# Fitting a minibinder to the strands of a DUF4440 domain

A binding site built largely from β-strands poses a mixed chemical problem. Here, aromatic and aliphatic side chains lie among charged ones, bordered by loops, and a helical binder must cover the nonpolar patches without stranding the polar groups. The target is a DUF4440 domain-containing protein from *Adineta steineri*, and the binder is an 81-residue minibinder that meets it with two helices.

Target: MTSSLSSSELCAALPSTYETDKALLRSHPKPMEMTDDQAKAIVEAGNRIYLRQQYSRKFDEQFDECFTEDFRIYPETQEEPWIGRKKMREVAQSEYGDGTHYMTSIKVLEVHRAGDYLMEWSSYEENDSSRGYFAVLWRFDNGQWRRMRDICN

Starting binder: MSALSGRDRDEEERRERDEEVPEEFKERVVDHFEEQYEEAREKYGGSSDPEAREKIREKEKKRQRQTKIFQRLLEEVMEDE

Folding the sequences together gives this model.
Amino acid sequence: MTSSLSSSELCAALPSTYETDKALLRSHPKPMEMTDDQAKAIVEAGNRIYLRQQYSRKFDEQFDECFTEDFRIYPETQEEPWIGRKKMREVAQSEYGDGTHYMTSIKVLEVHRAGDYLMEWSSYEENDSSRGYFAVLWRFDNGQWRRMRDICN
Amino acid sequence: MSALSGRDRDEEERRERDEEVPEEFKERVVDHFEEQYEEAREKYGGSSDPEAREKIREKEKKRQRQTKIFQRLLEEVMEDE
Repeated sequence: MTSSLSSSELCAALPSTYETDKALLRSHPKPMEMTDDQAKAIVEAGNRIYLRQQYSRKFDEQFDECFTEDFRIYPETQEEPWIGRKKMREVAQSEYGDGTHYMTSIKVLEVHRAGDYLMEWSSYEENDSSRGYFAVLWRFDNGQWRRMRDICN
Repeated sequence: MSALSGRDRDEEERRERDEEVPEEFKERVVDHFEEQYEEAREKYGGSSDPEAREKIREKEKKRQRQTKIFQRLLEEVMEDE
């Protein structure tokens, strides 16, 4: 065991990155002590975990870890939200379950903290080169940051 | 004796800290929704084709809807629980 590996080799060690990202989601400094950069890092960590779980089709873990129980997503095509972890599991399986359609990247544009909430504005790209944006409200919920509300754009 | 109570100032300070989502950020998100609509107008706005007009109308409805939902989410952040 040596710590002399290059930083690029360490970055390729996904298990350590995944555990670091999970630890960051449990970070709950006081609101006045969290910088915008720290808030952005938390959201970026959560988005890496989300994409990893999408790629591995671990939707059960994804919904237990990534969303609040009362999660709502507002799809761009309708006014009514999709509500709850069960519905999101169904949508994720329907949209991504066969592996032919998936998000390839998320770019976090801004994150701001308000109390026990984070407000995220991000862009994303999918494997067919479609692009979009979303606004996500996060809450510190039962020991970690989780998505609470998602507006697709 | 018209001085405001210390409790009133403390409550206002507490609310300001709890609602630290900057107004400029809110405006930028709403502006991004507007930009999506403006892109549609640029792409389809020179056409008399009914399909192009419908696409512009659908993008306007989306912009209005997404703006309203975003504003409701911000109100949820501001609510005392």

All structures here are predicted, and every verdict on binding is computed from them rather than measured. Each step makes one or more swaps in the baseline, the best design so far. Swapped positions always belong to the binder.

## The second helix and its neighbours

The first step swaps K to V at position 62, and the binder's predicted hold on the target is stronger. On the second helix, lysine forms a salt bridge with target E76 and touches N153; valine simply rests against E76. The bridge is evidently dispensable, and a compact side chain may let the helix settle, since binder Q66 gains a hydrogen bond to the backbone of target Y74. V62 enters the baseline.

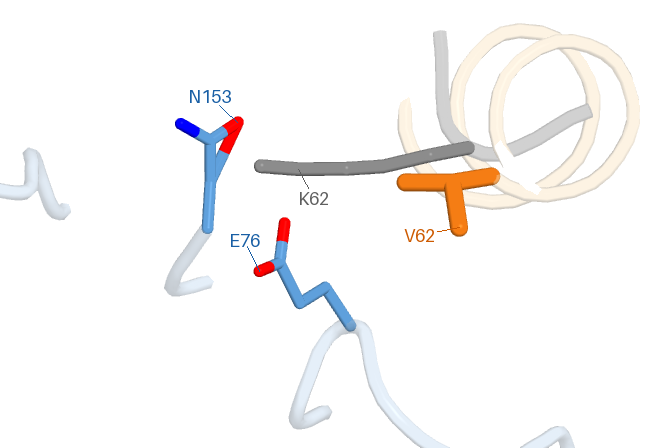
K to V at position 62 beside target E76 and N153, with the old side chain gray, the new one orange and target residues blue. The close-ups each come from a single predicted structure, whose polar contacts are dashed; the description keeps to bonds found in a majority of the models.

Swapping E to L at position 20, V to E at 29, F to L at 70 and L to V at 73 seems to hurt predicted binding. The binder shifts, and V73 lacks leucine's contact with target I151. On the first helix, E29 brings a charge against target M119, W121 and A135, plausibly a poor match, though no swap is tested alone.

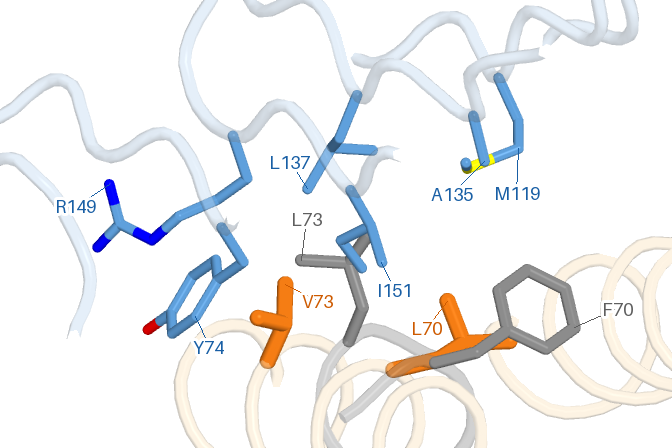
L to V at position 73 and F to L at 70, with target Y74, L137, R149 and I151.

With I to V at position 69, predicted binding stays about level. Both side chains lie against target Y74 and I151, so the extra carbon appears to add little. The baseline keeps isoleucine.

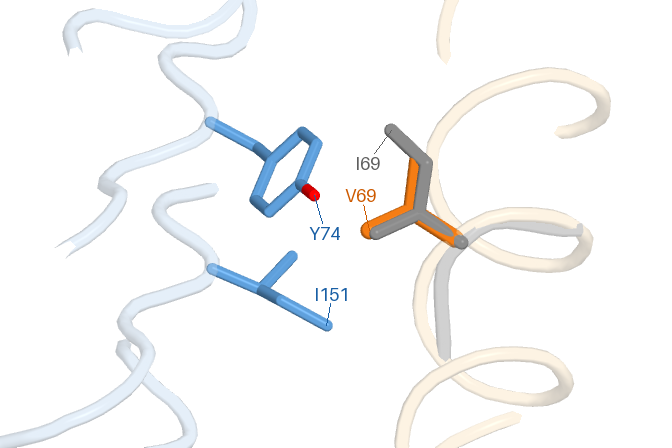
I to V at position 69, with target Y74 and I151.

With K to I at position 59, L to D at 73 and E to S at 81, the modelled hold loosens sharply. Position 59 loses its salt bridge to target E76. D73 pairs with target R72 and R149 but leaves I151, and the binder moves. New charge pairs may be poor compensation for nonpolar packing.

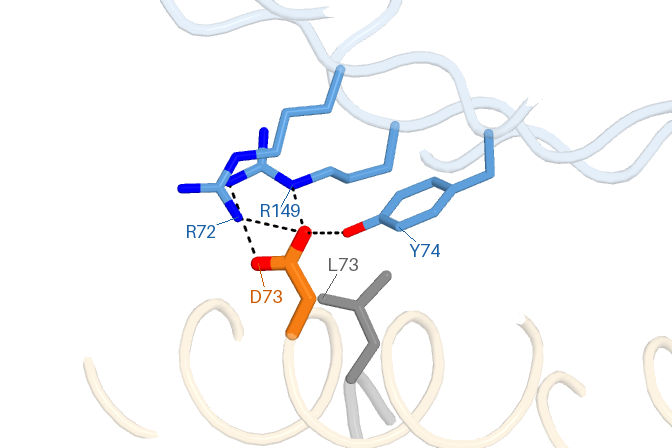
L to D at position 73, with the old binder laid onto the new pose, beside target R72, Y74 and R149.

In the variant with Q to V at position 66, the predicted hold is much weaker. Glutamine hydrogen-bonds to the backbone of target Y74 and C152 and lies against I151. Valine cannot make those bonds and only grazes I151, suggesting that this position needs a polar group.

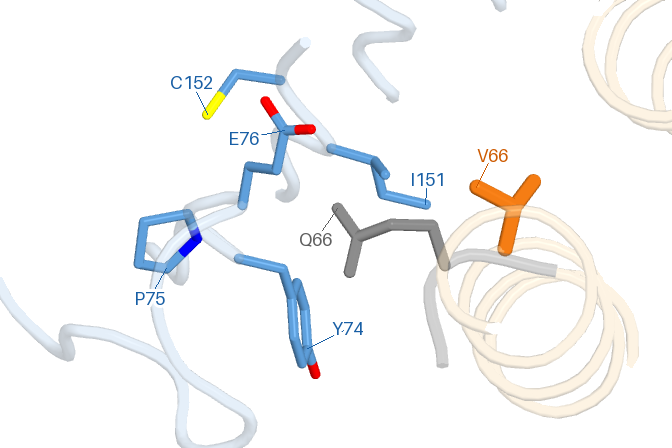
Q to V at position 66, with target Y74, I151 and C152.

Changing F to M at position 33, Q to N at 66 and E to L at 81 seems to help the computed binding. Asparagine retains an amide, keeps the bond to target C152 and adds one to N153. At the binder's tail, leucine reaches target A114 and Y117, where glutamate had no lasting contact, while M33 only brushes I151 and N153. The credit cannot be divided, and all three carry forward.

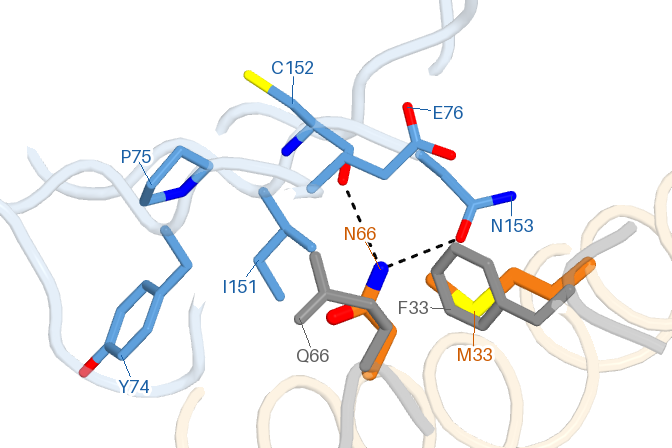
Q to N at position 66 and F to M at 33, with target I151, C152 and N153.

## The rim and the patch at target Y74 and I151

With D to M at position 18 and I to M at 69, predicted binding falls steeply. On the first helix, methionine cannot replace aspartate's hydrogen bond to the backbone of target G115. M69 keeps target Y74 but loses I151. Either loss could be responsible.

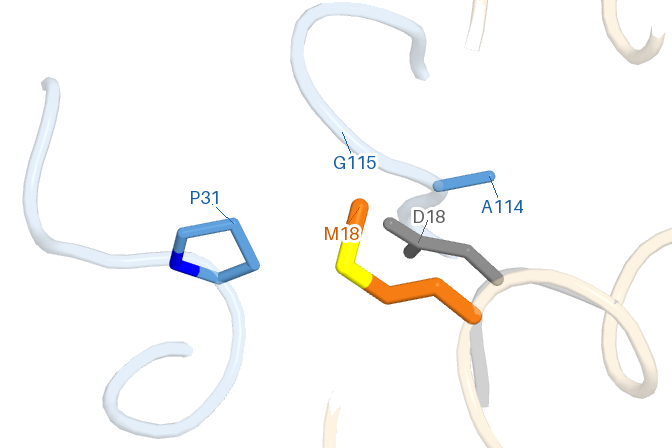
D to M at position 18, with target P31, A114 and G115.

With R to E at position 28, K to R at 59 and L to V at 81, the predicted hold loosens greatly. In the baseline, R28 forms a salt bridge with target E110 and a hydrogen bond with H112, so glutamate there might be repelled. The variant has no reliable modelled placement, however, and its contacts cannot be read.

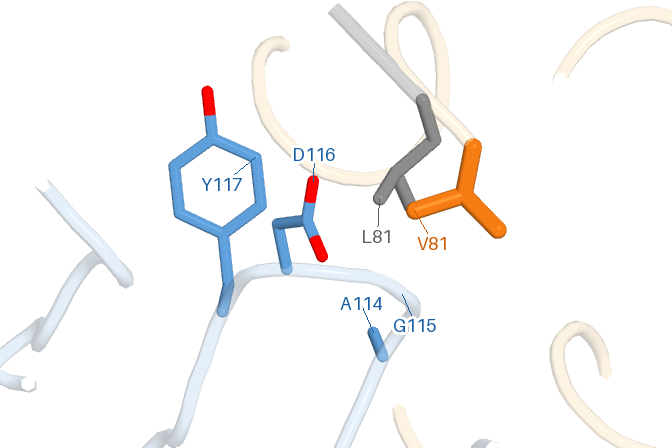
L to V at position 81, with target A114, G115, D116 and Y117.

In the variant with P to V at position 22 and I to V at 69, the predicted hold is stronger. V22 keeps proline's contact with target M119, though not A114, and V69 still meets target Y74 and I151. The swap at 69 was neutral earlier, which hints that removing a proline from the first helix helps, although the baseline has since changed. Both valines are kept.

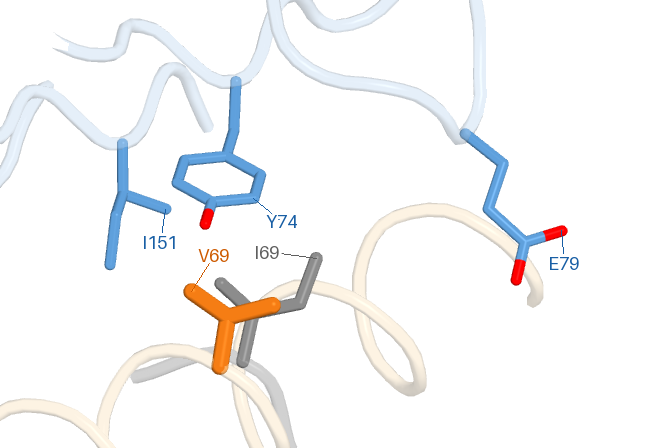
I to V at position 69, with target Y74, E79 and I151.

The change of V to P at position 69 seems to hurt predicted binding severely. Proline touches target Y74 but not I151, and binder R65 loses backbone hydrogen bonds to target P75 and E79. Lacking a backbone NH, proline probably distorts the helix.

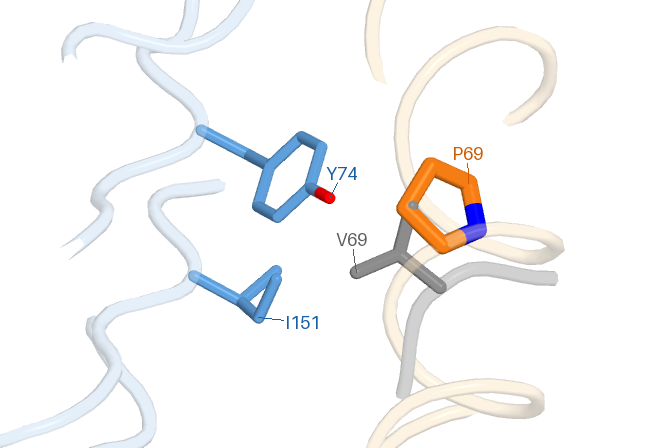
V to P at position 69, with target Y74 and I151.

With K to R at position 61, F to L at 70, L to I at 73 and E to A at 76, predicted binding rises. I73 adds target L137 to its contacts with R149 and I151, while L70 keeps I151 and gives up A135. Binder positions 61 and 76 make no sustained contact before or after. The wider nonpolar fit at 73 is a plausible but unisolated cause, and all four swaps join the baseline.

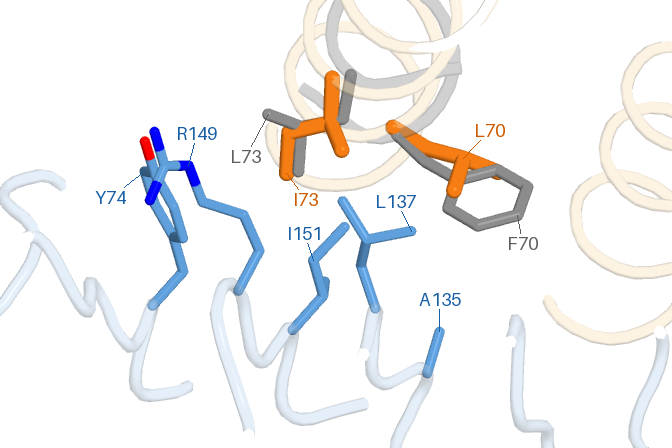
L to I at position 73 and F to L at 70, with target A135, L137, R149 and I151.

With R to P at position 65, the modelled hold loosens drastically. Arginine hydrogen-bonds to the backbone of target Y74, P75, Q78 and E79, whereas proline merely touches E79. Lost bonds and a strained helix probably both contribute.

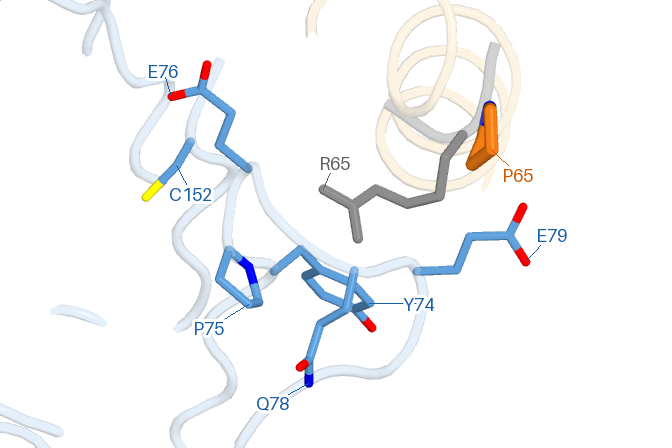
R to P at position 65, with target Y74, P75, Q78 and E79.

## The first helix and the strand carrying target M119

In the variant with F to W at position 25, the predicted hold is essentially unchanged. Tryptophan keeps target M119 and E120 and trades W121 for A135. The larger ring seems to fit without adding anything, and phenylalanine stays.

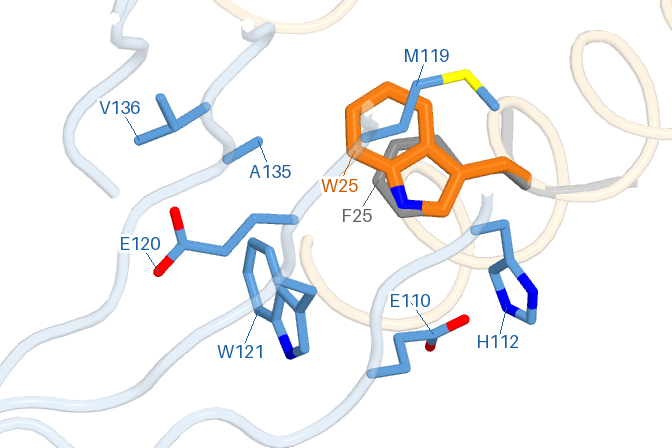
F to W at position 25, with target M119, E120, W121 and A135.

Swapping V to Q at position 21, V to A at 22, F to L at 25 and I to E at 73 seems to hurt computed binding badly. Q21 gains a hydrogen bond to target H112, but A22 leaves M119 and L25 leaves E120 and W121. E73 forms a salt bridge with target R149 while abandoning L137 and I151. Thinner packing on both helices is a likely explanation.

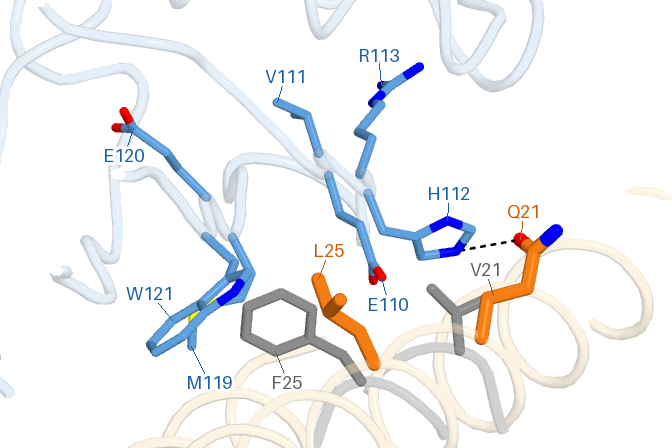
F to L at position 25 and V to Q at 21, with target E110, H112, M119 and W121.

## The polar border

With Q to L at position 36, V to Y at 62 and D to I at 80, predicted binding falls. L36 still touches target Y133, and Y62 spreads along the target loop from E76 to E79. I80 stays against target Y117 but loses aspartate's hydrogen bond to it and the salt bridge to R139. Tyrosine may crowd the loop, though the swaps cannot be separated.

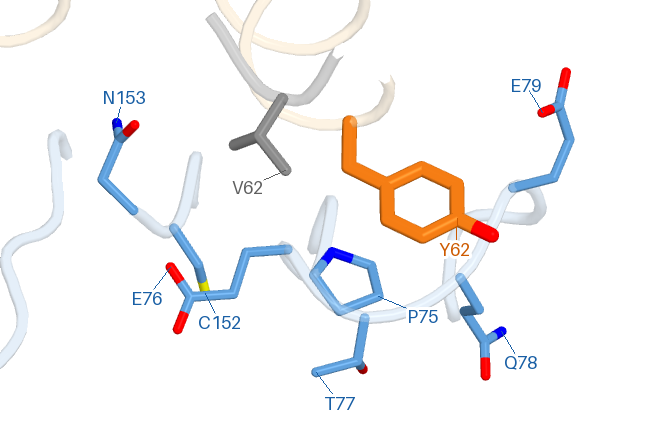
V to Y at position 62, with target E76, T77, Q78 and E79.

With Q to E at position 36, R to K at 65 and V to I at 69, the predicted hold barely changes. E36 adds a hydrogen bond to target Y133, and I69 keeps valine's partners. Lysine still bonds to the backbone of target P75 and Q78, apparently filling much of arginine's role. The baseline stands.

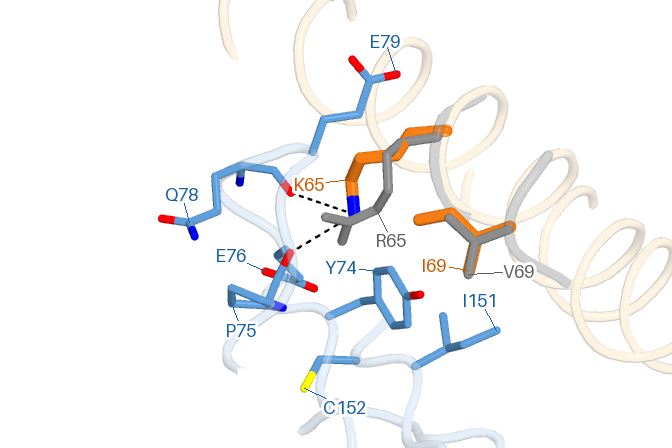
R to K at position 65 and V to I at 69, with target Y74, P75, Q78 and I151.

In the variant with D to E at position 10, R to Q at 14, D to Q at 18 and H to E at 32, the predicted hold is about the same. Position 10 stays clear of the target, and Q14 largely withdraws from target P31 and M32. E32 keeps target W121 but loses the hydrogen bond to E110. Q18 preserves the bond to target G115, suggesting that charge there is unnecessary. None is adopted.

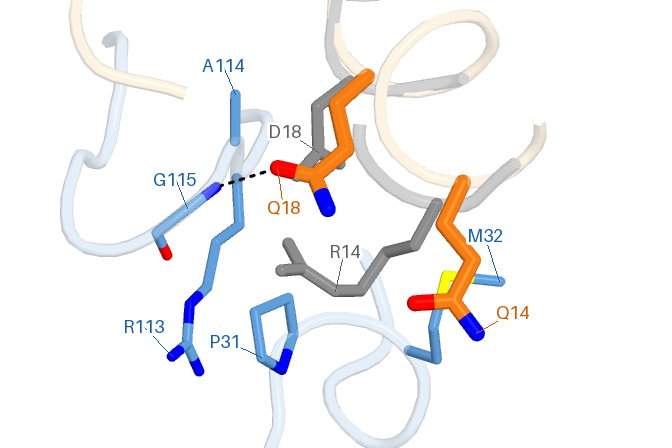
D to Q at position 18 and R to Q at 14, with target P31, M32, A114 and G115.

The change of D to R at position 80 seems to do little to predicted binding, and aspartate stays. Arginine lies against target Y117 without the hydrogen bond or the salt bridge to R139. These polar contacts therefore appear expendable, making their loss a doubtful explanation for the earlier I80 variant.

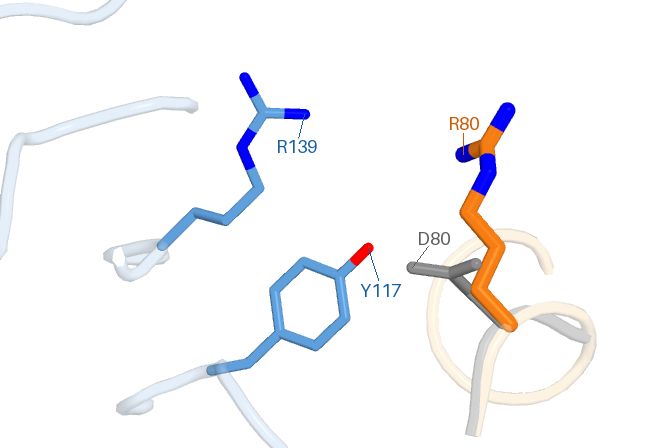
D to R at position 80, with target Y117 and R139.

## The assembled interface

The best design comes from the eleventh step and carries V22, M33, R61, V62, N66, V69, L70, I73, A76 and L81. Its interface is confidently modelled, and it is predicted to bind far better than the starting binder.

Final binder: MSALSGRDRDEEERRERDEEVVEEFKERVVDHMEEQYEEAREKYGGSSDPEAREKIREKERVRQRNTKVLQRILEAVMEDL

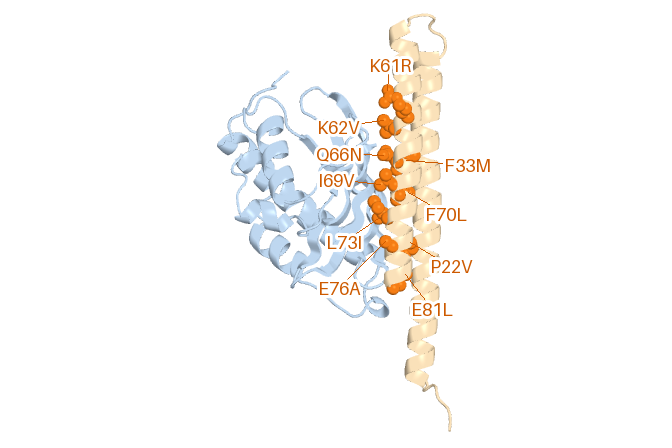
The final complex, with the target pale blue, the binder pale orange and side chains that differ from the start as orange spheres.

The predictions favor a nonpolar core bordered by hydrogen bonds to the target's backbone. On the second helix, that means valine or isoleucine at 69 against target Y74 and I151, isoleucine at 73 reaching L137, and compact valine at 62. Position 66 suits an amide that bonds to target C152, and 65 suits arginine or lysine facing the loop after target Y74.

On the first helix, the predictions favor an aromatic ring at 25 over target M119. With less certainty, since these swaps came in groups, they favor valine at 22, a hydrogen-bonding side chain at 18 for target G115, and arginine at 28 beside target E110.

They argue against proline at 65 or 69 and valine at 66. Acidic residues at 73 appear only in variants predicted to bind much worse, despite pairing with target R149. A salt bridge alone is a poor guide on this surface, as those at 62 and 80 can be removed at no predicted cost.